# Side-chain changes in an antibody Fv against a MarR family regulator

The target is a MarR family transcriptional regulator from Gemmatimonadota: MDQIRLREQRFDERAYLFVLSALEHSQTKLTERRHITGPELAHACRDLALQRFGVMAKVVLDHWGIRSTLDIGDIVFTLVDLGLLISQPQDSRDDFYGVFDFADAFDREYPWSTTHV

The starting Fv, with heavy (H:) and light (L:) chains each numbered sequentially: VH: EVQLVQSGAEVKKPGASVKVSCKASGYTFTDYVMHWVRQAPGQGLEWIGGIVPEFGIGKYRQKFQGRVTMTADTSTSTVYMELSSLRSEDTAVYYCARETTVKTGGKFDFLLDVWGQGTLVTVSS VL: DVQVTQSPSSLSASVGDRVTITCRSSQSLISIFGNNDLSWYLHKPGKAPQLLIYEASTRFSGVPDRFSGSGSGTDFTLTISSLQPEDFATYYCMQYRHGPLTFGQGTKVEIK

This is the structural model for those sequences.
Amino acid sequence: MDQIRLREQRFDERAYLFVLSALEHSQTKLTERRHITGPELAHACRDLALQRFGVMAKVVLDHWGIRSTLDIGDIVFTLVDLGLLISQPQDSRDDFYGVFDFADAFDREYPWSTTHV
Amino acid sequence: EVQLVQSGAEVKKPGASVKVSCKASGYTFTDYVMHWVRQAPGQGLEWIGGIVPEFGIGKYRQKFQGRVTMTADTSTSTVYMELSSLRSEDTAVYYCARETTVKTGGKFDFLLDVWGQGTLVTVSS
Amino acid sequence: DVQVTQSPSSLSASVGDRVTITCRSSQSLISIFGNNDLSWYLHKPGKAPQLLIYEASTRFSGVPDRFSGSGSGTDFTLTISSLQPEDFATYYCMQYRHGPLTFGQGTKVEIK
Repeated sequence: MDQIRLREQRFDERAYLFVLSALEHSQTKLTERRHITGPELAHACRDLALQRFGVMAKVVLDHWGIRSTLDIGDIVFTLVDLGLLISQPQDSRDDFYGVFDFADAFDREYPWSTTHV
Repeated sequence: EVQLVQSGAEVKKPGASVKVSCKASGYTFTDYVMHWVRQAPGQGLEWIGGIVPEFGIGKYRQKFQGRVTMTADTSTSTVYMELSSLRSEDTAVYYCARETTVKTGGKFDFLLDVWGQGTLVTVSS
Repeated sequence: DVQVTQSPSSLSASVGDRVTITCRSSQSLISIFGNNDLSWYLHKPGKAPQLLIYEASTRFSGVPDRFSGSGSGTDFTLTISSLQPEDFATYYCMQYRHGPLTFGQGTKVEIK
């Protein structure tokens, strides 16, 4: 965790553990292990967050600093830079751009104070 | 075997606070969101708020904001709801309910699948 | 807040009758994932509420097949095909598409 903090300070340490958990969770659903693309990992994070946190998923992710699929990409590439994950040559941070909209996936228009519809 | 057991009935005076407990068993407590719902006499069900027990993050319906606090004790698998500045209209049966998520195909649905037995809170002068 | 309105507020029926309860939402309950985010609960006096139906039409585990749900968007229906003595209760729809979670006002089913 200290090496992560030297590179990136936007995210709670649990955000990194969550992304690693989502990657492992995605592998258990495959008939055989393989490389998971950026969009596949982003969707695995969505699925794991909804499974674990339900209607509170966006609140938890926001608490950790994760507000977009691009944020997931930044977490992934910090882990790659530290040698904790392996990327392929064609993988890039931009693979995570706009994979899904957080408000559509998690919010369910479920604000605790006000909603702008 | 999944169970939510709530604390006993309470009688309170206006202006007091009440703290209702909900003890979970038969599942991994930190994996599920817990909600609180109440029913006043002659009224329907009303959602109060929810808590993520792993992180202690509580979110509340706006009408209760500032009067309600939800907490969790992971060592005892217990969620608490505290409601302050009680009024007679807070007289109700208070339920805890576990949220679970079901995925069918690519779709997710959120269920309140297990409920506590309810706790009657009576606020009288 | 999204309002969900049930009809009727109460009804009386005999054992064996077909009973229909409607739920109308002030906003669409269809998510971008295609879910109809509406559920039905049964509540008997002195007991905890019980989940019957989710995703408008999917029966929860252990719920008898005489209970069925239908509808989409803003209009939903709970049907009890052959009313049994144990079905005396108040029935609530709940929407979970929009915050905050809201329940219908309830439909009390009384058995003659």

All structures and effects described here are computed predictions, with no laboratory measurement behind them.

## Step 1: H:V52M

The change H:V52M is made to the binder, and predicted binding declines. In CDR-H2, H:Val52 rests against target Phe53, Met56 and Val60. With methionine, the complex cannot be modelled reliably, which suggests that this hydrophobic patch suits a short, branched side chain. The starting design remains the parent sequence.

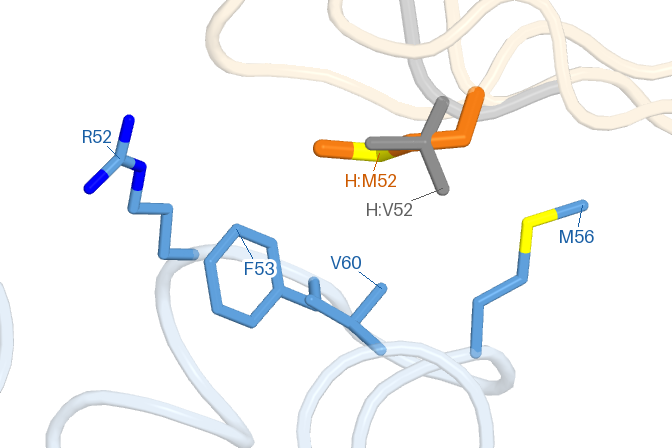
H:V52M, with the old side chain in gray, the new one in orange, and target Arg52, Phe53, Met56 and Val60 in blue. In every panel, a dashed line is a polar contact in that particular model; some don't hold up in repeat predictions, and the text doesn't count them.

## Step 2: H:F55R

Judged against the parent sequence, the H:F55R variant's modelled hold on the target is far looser. The CDR-H2 phenylalanine lies against target Arg14, Phe53 and Trp64, whereas arginine yields no dependable pose. Removing an aromatic ring and bringing positive charge toward target Arg14 may both contribute. The change is dropped.

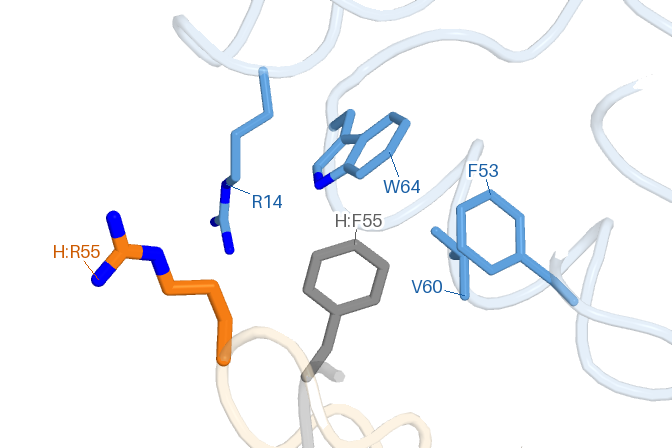
H:F55R beside target Arg14, Phe53, Val60 and Trp64.

## Step 3: L:G99S

Predicted affinity for the L:G99S variant goes up sharply. In CDR-L3, glycine only grazes target Tyr110 and Pro111, while serine forms a hydrogen bond from its backbone to that of Tyr110. The binder repositions, giving H:Lys59 salt bridges with target Asp107 and Glu109 and bringing H:Phe108 against target Gln51. Serine is less flexible than glycine and may steady the loop for backbone pairing. This variant becomes the parent sequence.

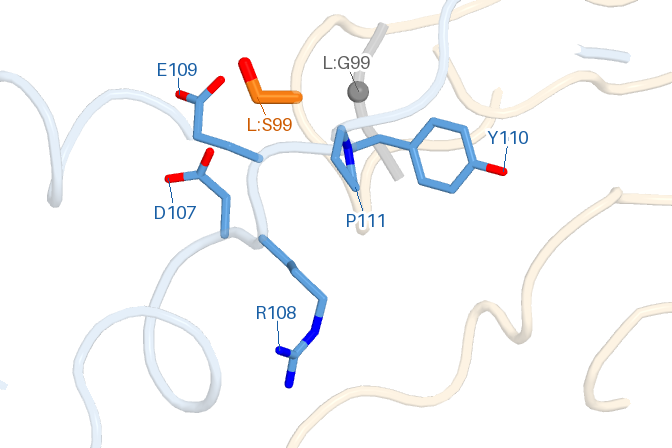
L:G99S with the target stretch from Asp107 to Pro111.

## Step 4: L:L101F

Variant L:L101F has much lower computed affinity than the parent sequence. The CDR-L3 leucine scarcely reaches target Val55, and phenylalanine makes fuller contact. However, H:Lys59 loses its salt bridge with target Asp107, H:Phe110 leaves target Leu50, and L:Phe33 leaves target Arg46. The ring seems to gain its contact at the expense of others, and leucine stays.

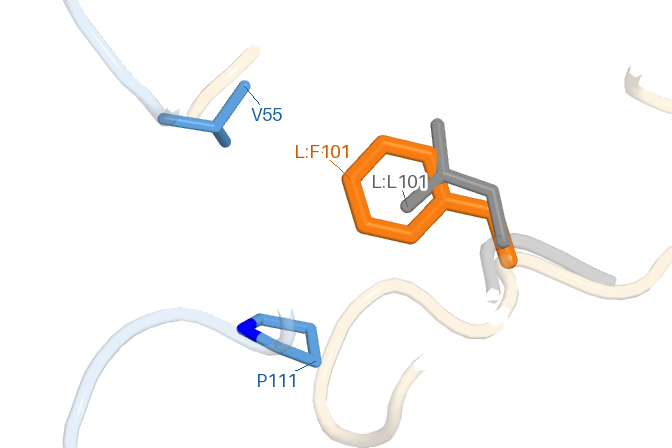
L:L101F near target Val55 and Pro111, with the old binder superimposed on the new pose.

## Step 5: H:T101Y

The binder receives H:T101Y, and the outcome is a large decline in predicted binding. In CDR-H3, threonine contacts target Gln51 and hydrogen-bonds to the backbone of target Leu50. Tyrosine keeps only the Gln51 contact, and the pose moves, separating H:Lys59 from target Asp107 and L:Phe33 from Leu50. The ring is probably too bulky here, and the change is set aside.

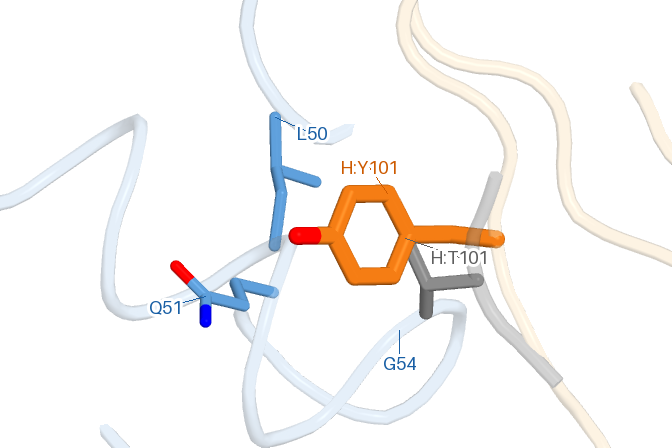
H:T101Y with target Leu50, Gln51 and Gly54.

## Step 6: L:F33T

Compared with the parent sequence, L:F33T is expected to hold the target much more loosely. In CDR-L1, L:Phe33 lies against target Arg46 and Leu50, but threonine merely brushes target Glu109. The binder settles differently, and H:Lys59 loses its salt bridges. A small polar side chain apparently cannot replace the ring's broad surface, so phenylalanine is retained.

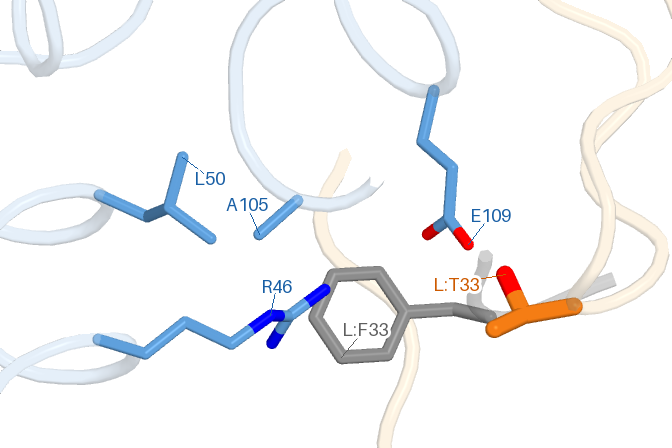
L:F33T with target Arg46, Leu50, Ala105 and Glu109.

## Step 7: H:E99I

Predicted affinity for H:E99I falls steeply. H:Glu99, in CDR-H3, sits against target Gly54 and Val55 and hydrogen-bonds to the Val55 backbone. An isoleucine side chain cannot make such a bond, a plausible cause, although the variant's pose is too uncertain to confirm it. Glutamate stays.

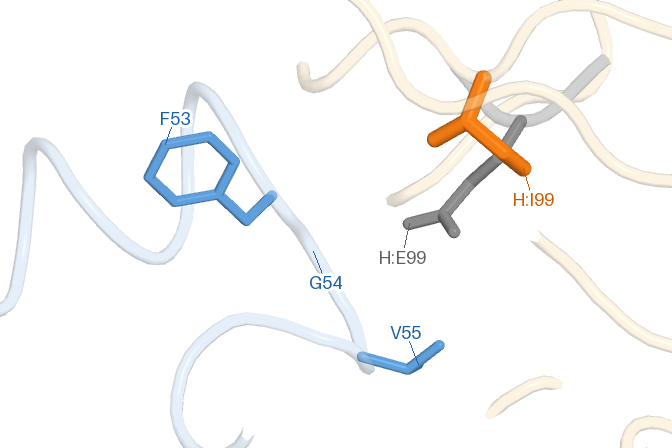
H:E99I beside target Phe53, Gly54 and Val55.

## Step 8: H:E54I

With H:E54I on the binder, computed affinity is greatly decreased. The CDR-H2 glutamate forms a salt bridge with target Arg52, whereas isoleucine makes only glancing contact with target Phe53. The pose shifts, and the H:Lys59 salt bridges also break. Charge pairing with Arg52 probably helps orient the binder. The parent sequence stands.

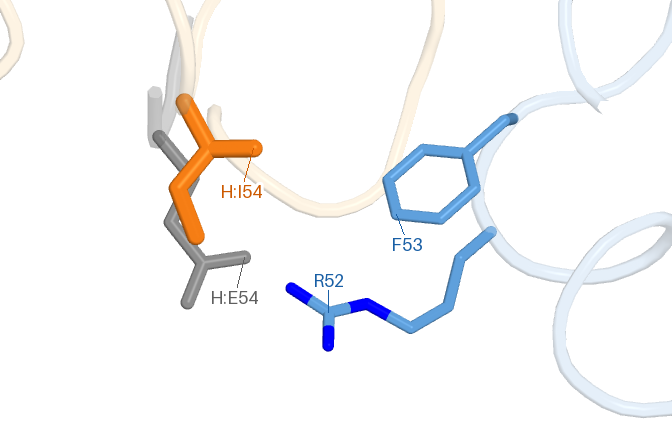
H:E54I with target Arg52 and Phe53.

## Step 9: L:I32L

The change L:I32L is made, and predicted binding declines severely. In CDR-L1, isoleucine rests on target Asp104 and Ala105, while leucine finds no lasting contact. In the altered pose, H:Val52 leaves target Phe53 and H:Lys59 loses its bridge to target Glu109. Because these side chains are isomers, the position of the branch probably matters more than size. Isoleucine is kept.

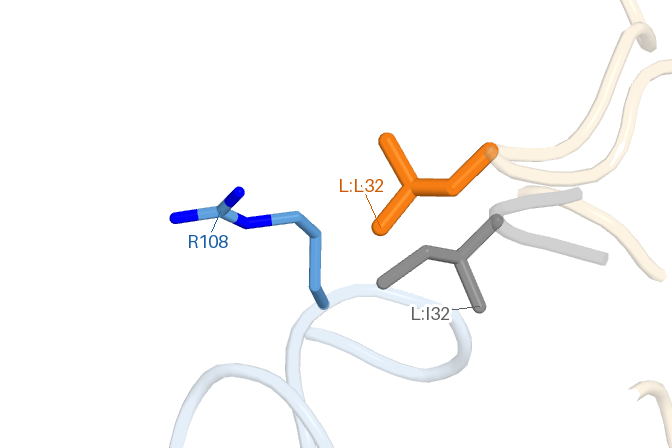
L:I32L near target Arg108, with the old binder superimposed on the new pose.

## Step 10: H:V33Y

Against the parent sequence, the modelled grip of H:V33Y is far weaker. H:Val33, in CDR-H1, touches target Phe53 and Met56, sharing that patch with H:Val52. The tyrosine variant cannot be placed with confidence, perhaps because the ring has too little room. It is not carried forward.

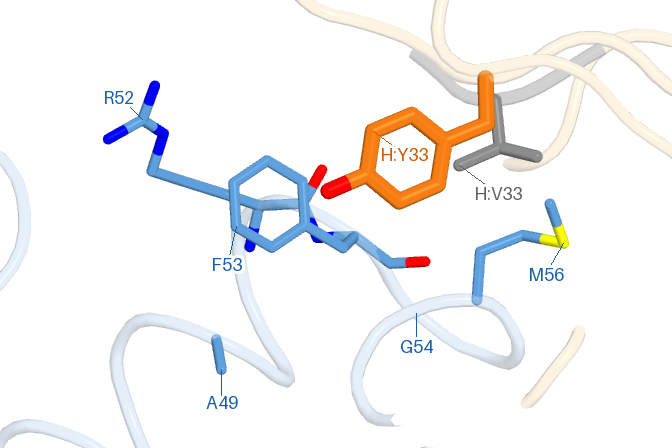
H:V33Y laid onto the earlier design's pose, with target Ala49, Arg52, Phe53, Gly54 and Met56.

## Step 11: L:R97Y

Predicted affinity for L:R97Y stays about the same. The CDR-L3 arginine hydrogen-bonds to the backbone of target Asp104 but lies near the positive charge of target Arg108. Tyrosine gives up that bond and leans on Arg108, while H:Phe108 loses contact with target Gln51. Relief of repulsion may offset these losses. The parent sequence keeps arginine.

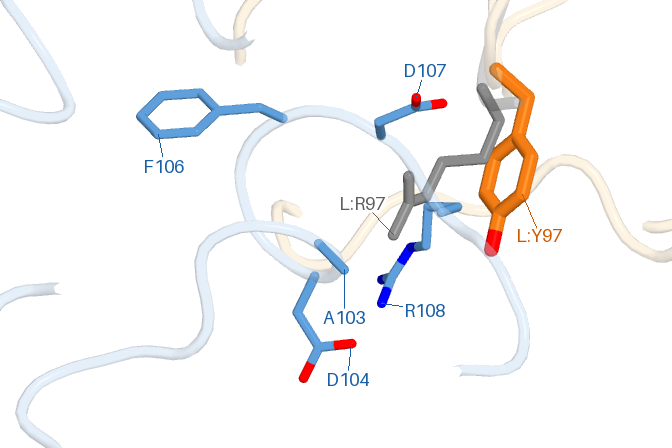
L:R97Y with target Ala103, Asp104, Phe106, Asp107 and Arg108.

## Step 12: H:F55Y

Variant H:F55Y has higher computed affinity than the parent sequence. Tyrosine preserves the ring's contacts with target Arg14, Phe53 and Trp64 and adds a hydrogen bond to target Arg52. Elsewhere, L:Asp1 pairs its backbone with that of target Tyr110, L:His98 moves from target Arg108 to Tyr110, and L:Arg97 bonds to the backbone of target Phe106. The hydroxyl likely helps by adding a polar contact without sacrificing aromatic packing. H:F55Y joins L:G99S in the parent sequence.

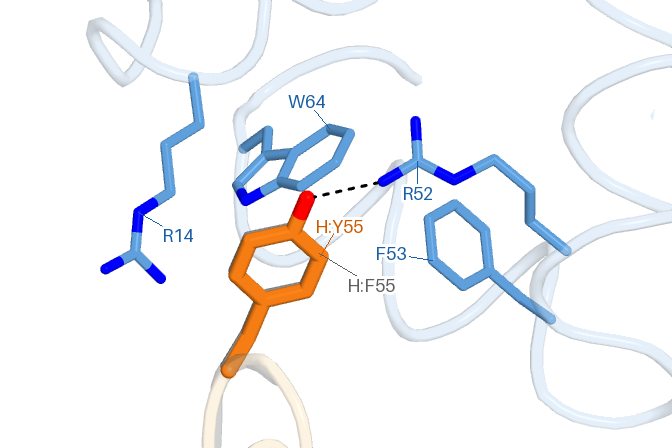
H:F55Y among target Arg14, Arg52, Phe53 and Trp64.

## Step 13: L:H98F

The binder receives L:H98F, and predicted binding declines. Either ring at this CDR-L3 position contacts target Tyr110. With phenylalanine, however, L:Asp1 and L:Val2 lose their contacts with that tyrosine. New salt bridges, from H:Lys103 to target Asp47 and from L:Asp37 to target Arg108, apparently do not compensate. Histidine remains.

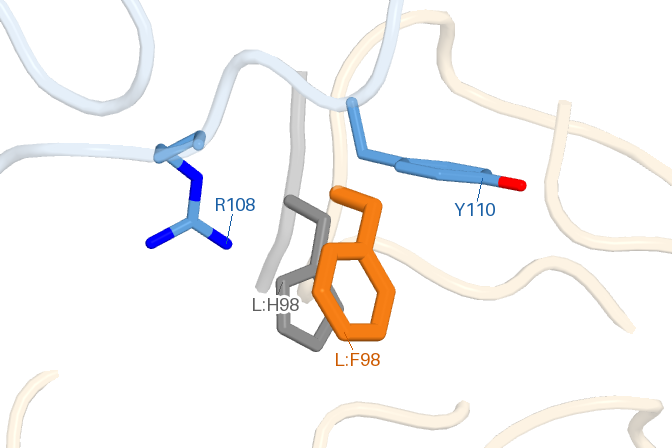
L:H98F with target Arg108 and Tyr110.

## Step 14: L:S99E

Judged against the parent sequence, L:S99E has a looser predicted hold. By now L:Ser99 touches target Asp107 and pairs its backbone with that of target Arg108. Glutamate keeps the backbone bond but brings negative charge close to target Glu109, and L:Asp1 loses its bond to target Tyr110. Repulsion from this acidic stretch is a likely cause, and serine stays.

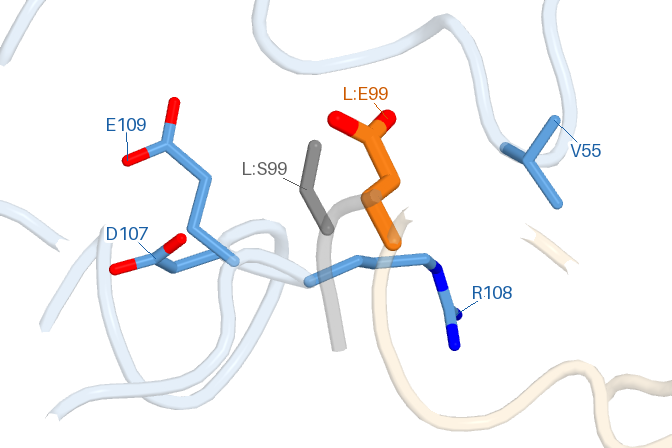
L:S99E with target Val55, Asp107, Arg108 and Glu109.

## Step 15: H:T101V

Predicted affinity for H:T101V goes up. In the current parent sequence, threonine contacts target Gln51 but no longer bonds to the backbone of target Leu50. Valine keeps the Gln51 contact, and H:Phe110 parts from Leu50, so the contacts do not explain the gain. Possibly valine sheds an unused hydroxyl while keeping the compact shape that tyrosine lacks. The change enters the parent sequence.

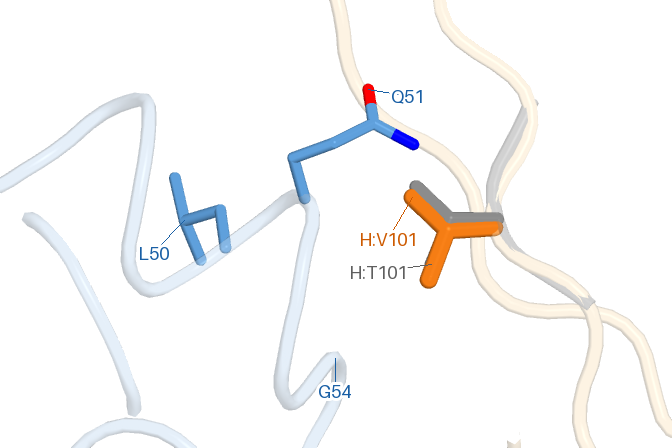
H:T101V with target Leu50, Gln51 and Gly54.

## Step 16: L:L101F

With L:L101F on the updated parent sequence, computed affinity is greatly decreased. As in step 4, phenylalanine turns a marginal contact with target Val55 into a closer one while L:Phe33 leaves target Arg46. This time L:Arg97 also loses its bonds to the backbone of target Ala103 and Asp104. The result in both backgrounds suggests that bulk here disturbs the wider interface. Leucine is retained.

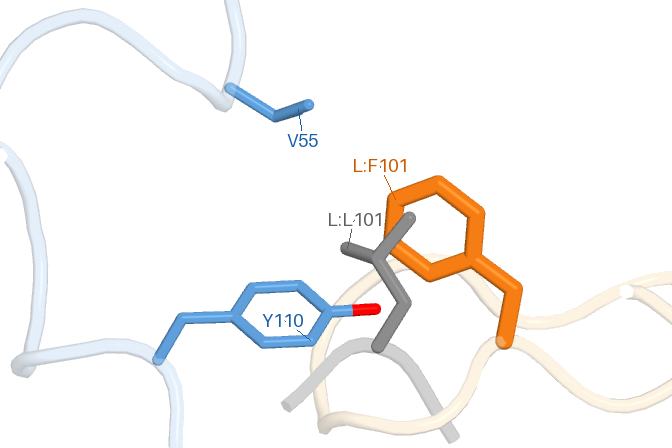
L:L101F with target Val55 and Tyr110.

## Step 17: H:V33D

The change H:V33D is made, and predicted binding declines sharply. Valine touches target Phe53 and Met56, but aspartate keeps only Phe53. H:Val101 also leaves target Gln51, and L:Val2 and L:Gln27 leave target Tyr110. Placing charge against a hydrophobic patch is probably costly; together with step 10, this points to a need for a small, nonpolar side chain. Valine stays.

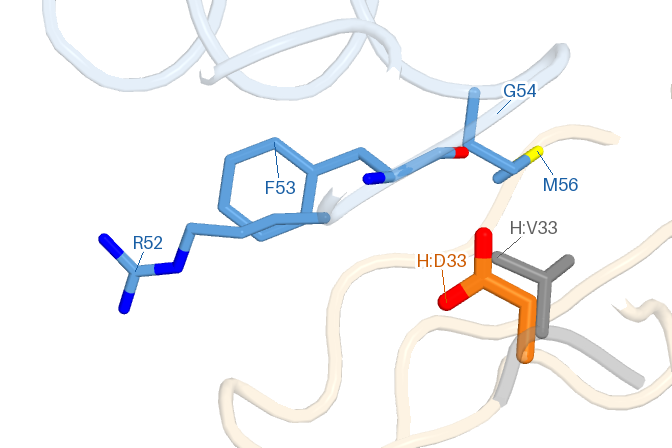
H:V33D with target Arg52, Phe53, Gly54 and Met56.

## What the predictions favor

The best design of the series carries L:G99S, H:F55Y and H:T101V. Its interface is modelled with confidence, and its predicted binding is far better than that of the start.

Its sequence is: VH: EVQLVQSGAEVKKPGASVKVSCKASGYTFTDYVMHWVRQAPGQGLEWIGGIVPEYGIGKYRQKFQGRVTMTADTSTSTVYMELSSLRSEDTAVYYCARETVVKTGGKFDFLLDVWGQGTLVTVSS VL: DVQVTQSPSSLSASVGDRVTITCRSSQSLISIFGNNDLSWYLHKPGKAPQLLIYEASTRFSGVPDRFSGSGSGTDFTLTISSLQPEDFATYYCMQYRHSPLTFGQGTKVEIK

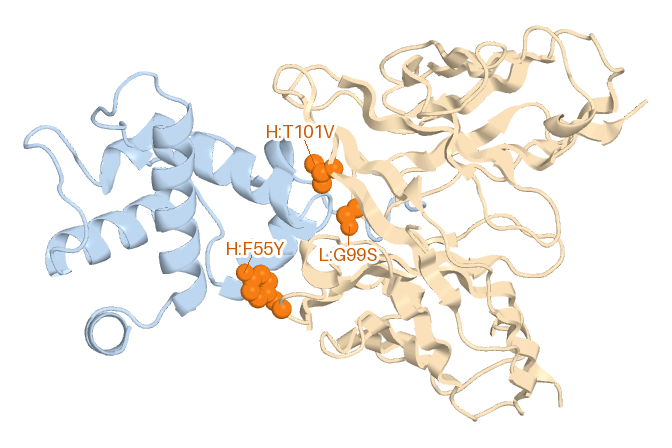
The whole final complex, with the target in pale blue, the binder in pale orange, and side chains that differ from the start as orange spheres.

On the hydrophobic patch around target Phe53 and Met56, the predictions favor compact valines at H:33 and H:52. Beside them, H:55 suits an aromatic ring, preferably tyrosine, which reaches target Arg52 alongside the salt bridge from H:Glu54. In CDR-H3, they favor H:Glu99 for its bond to the backbone of target Val55, and a small, branched H:Val101 against target Gln51.

In the light chain, they favor the shape of L:Ile32 on target Asp104 and Ala105, and the ring of L:Phe33 on target Arg46 and Leu50. The target loop from Asp107 to Tyr110 is best met by a small, neutral L:Ser99 that pairs with its backbone, supported by L:His98 and the salt bridges of H:Lys59. L:97 accepts arginine or tyrosine about equally.

The predictions disfavor extra bulk at H:33, H:52, H:101 and L:101, negative charge at H:33 and L:99, and positive charge at H:55. They also disfavor trading the glutamates at H:54 and H:99 for a hydrophobic residue such as isoleucine, or gaining a local contact at the cost of those around it.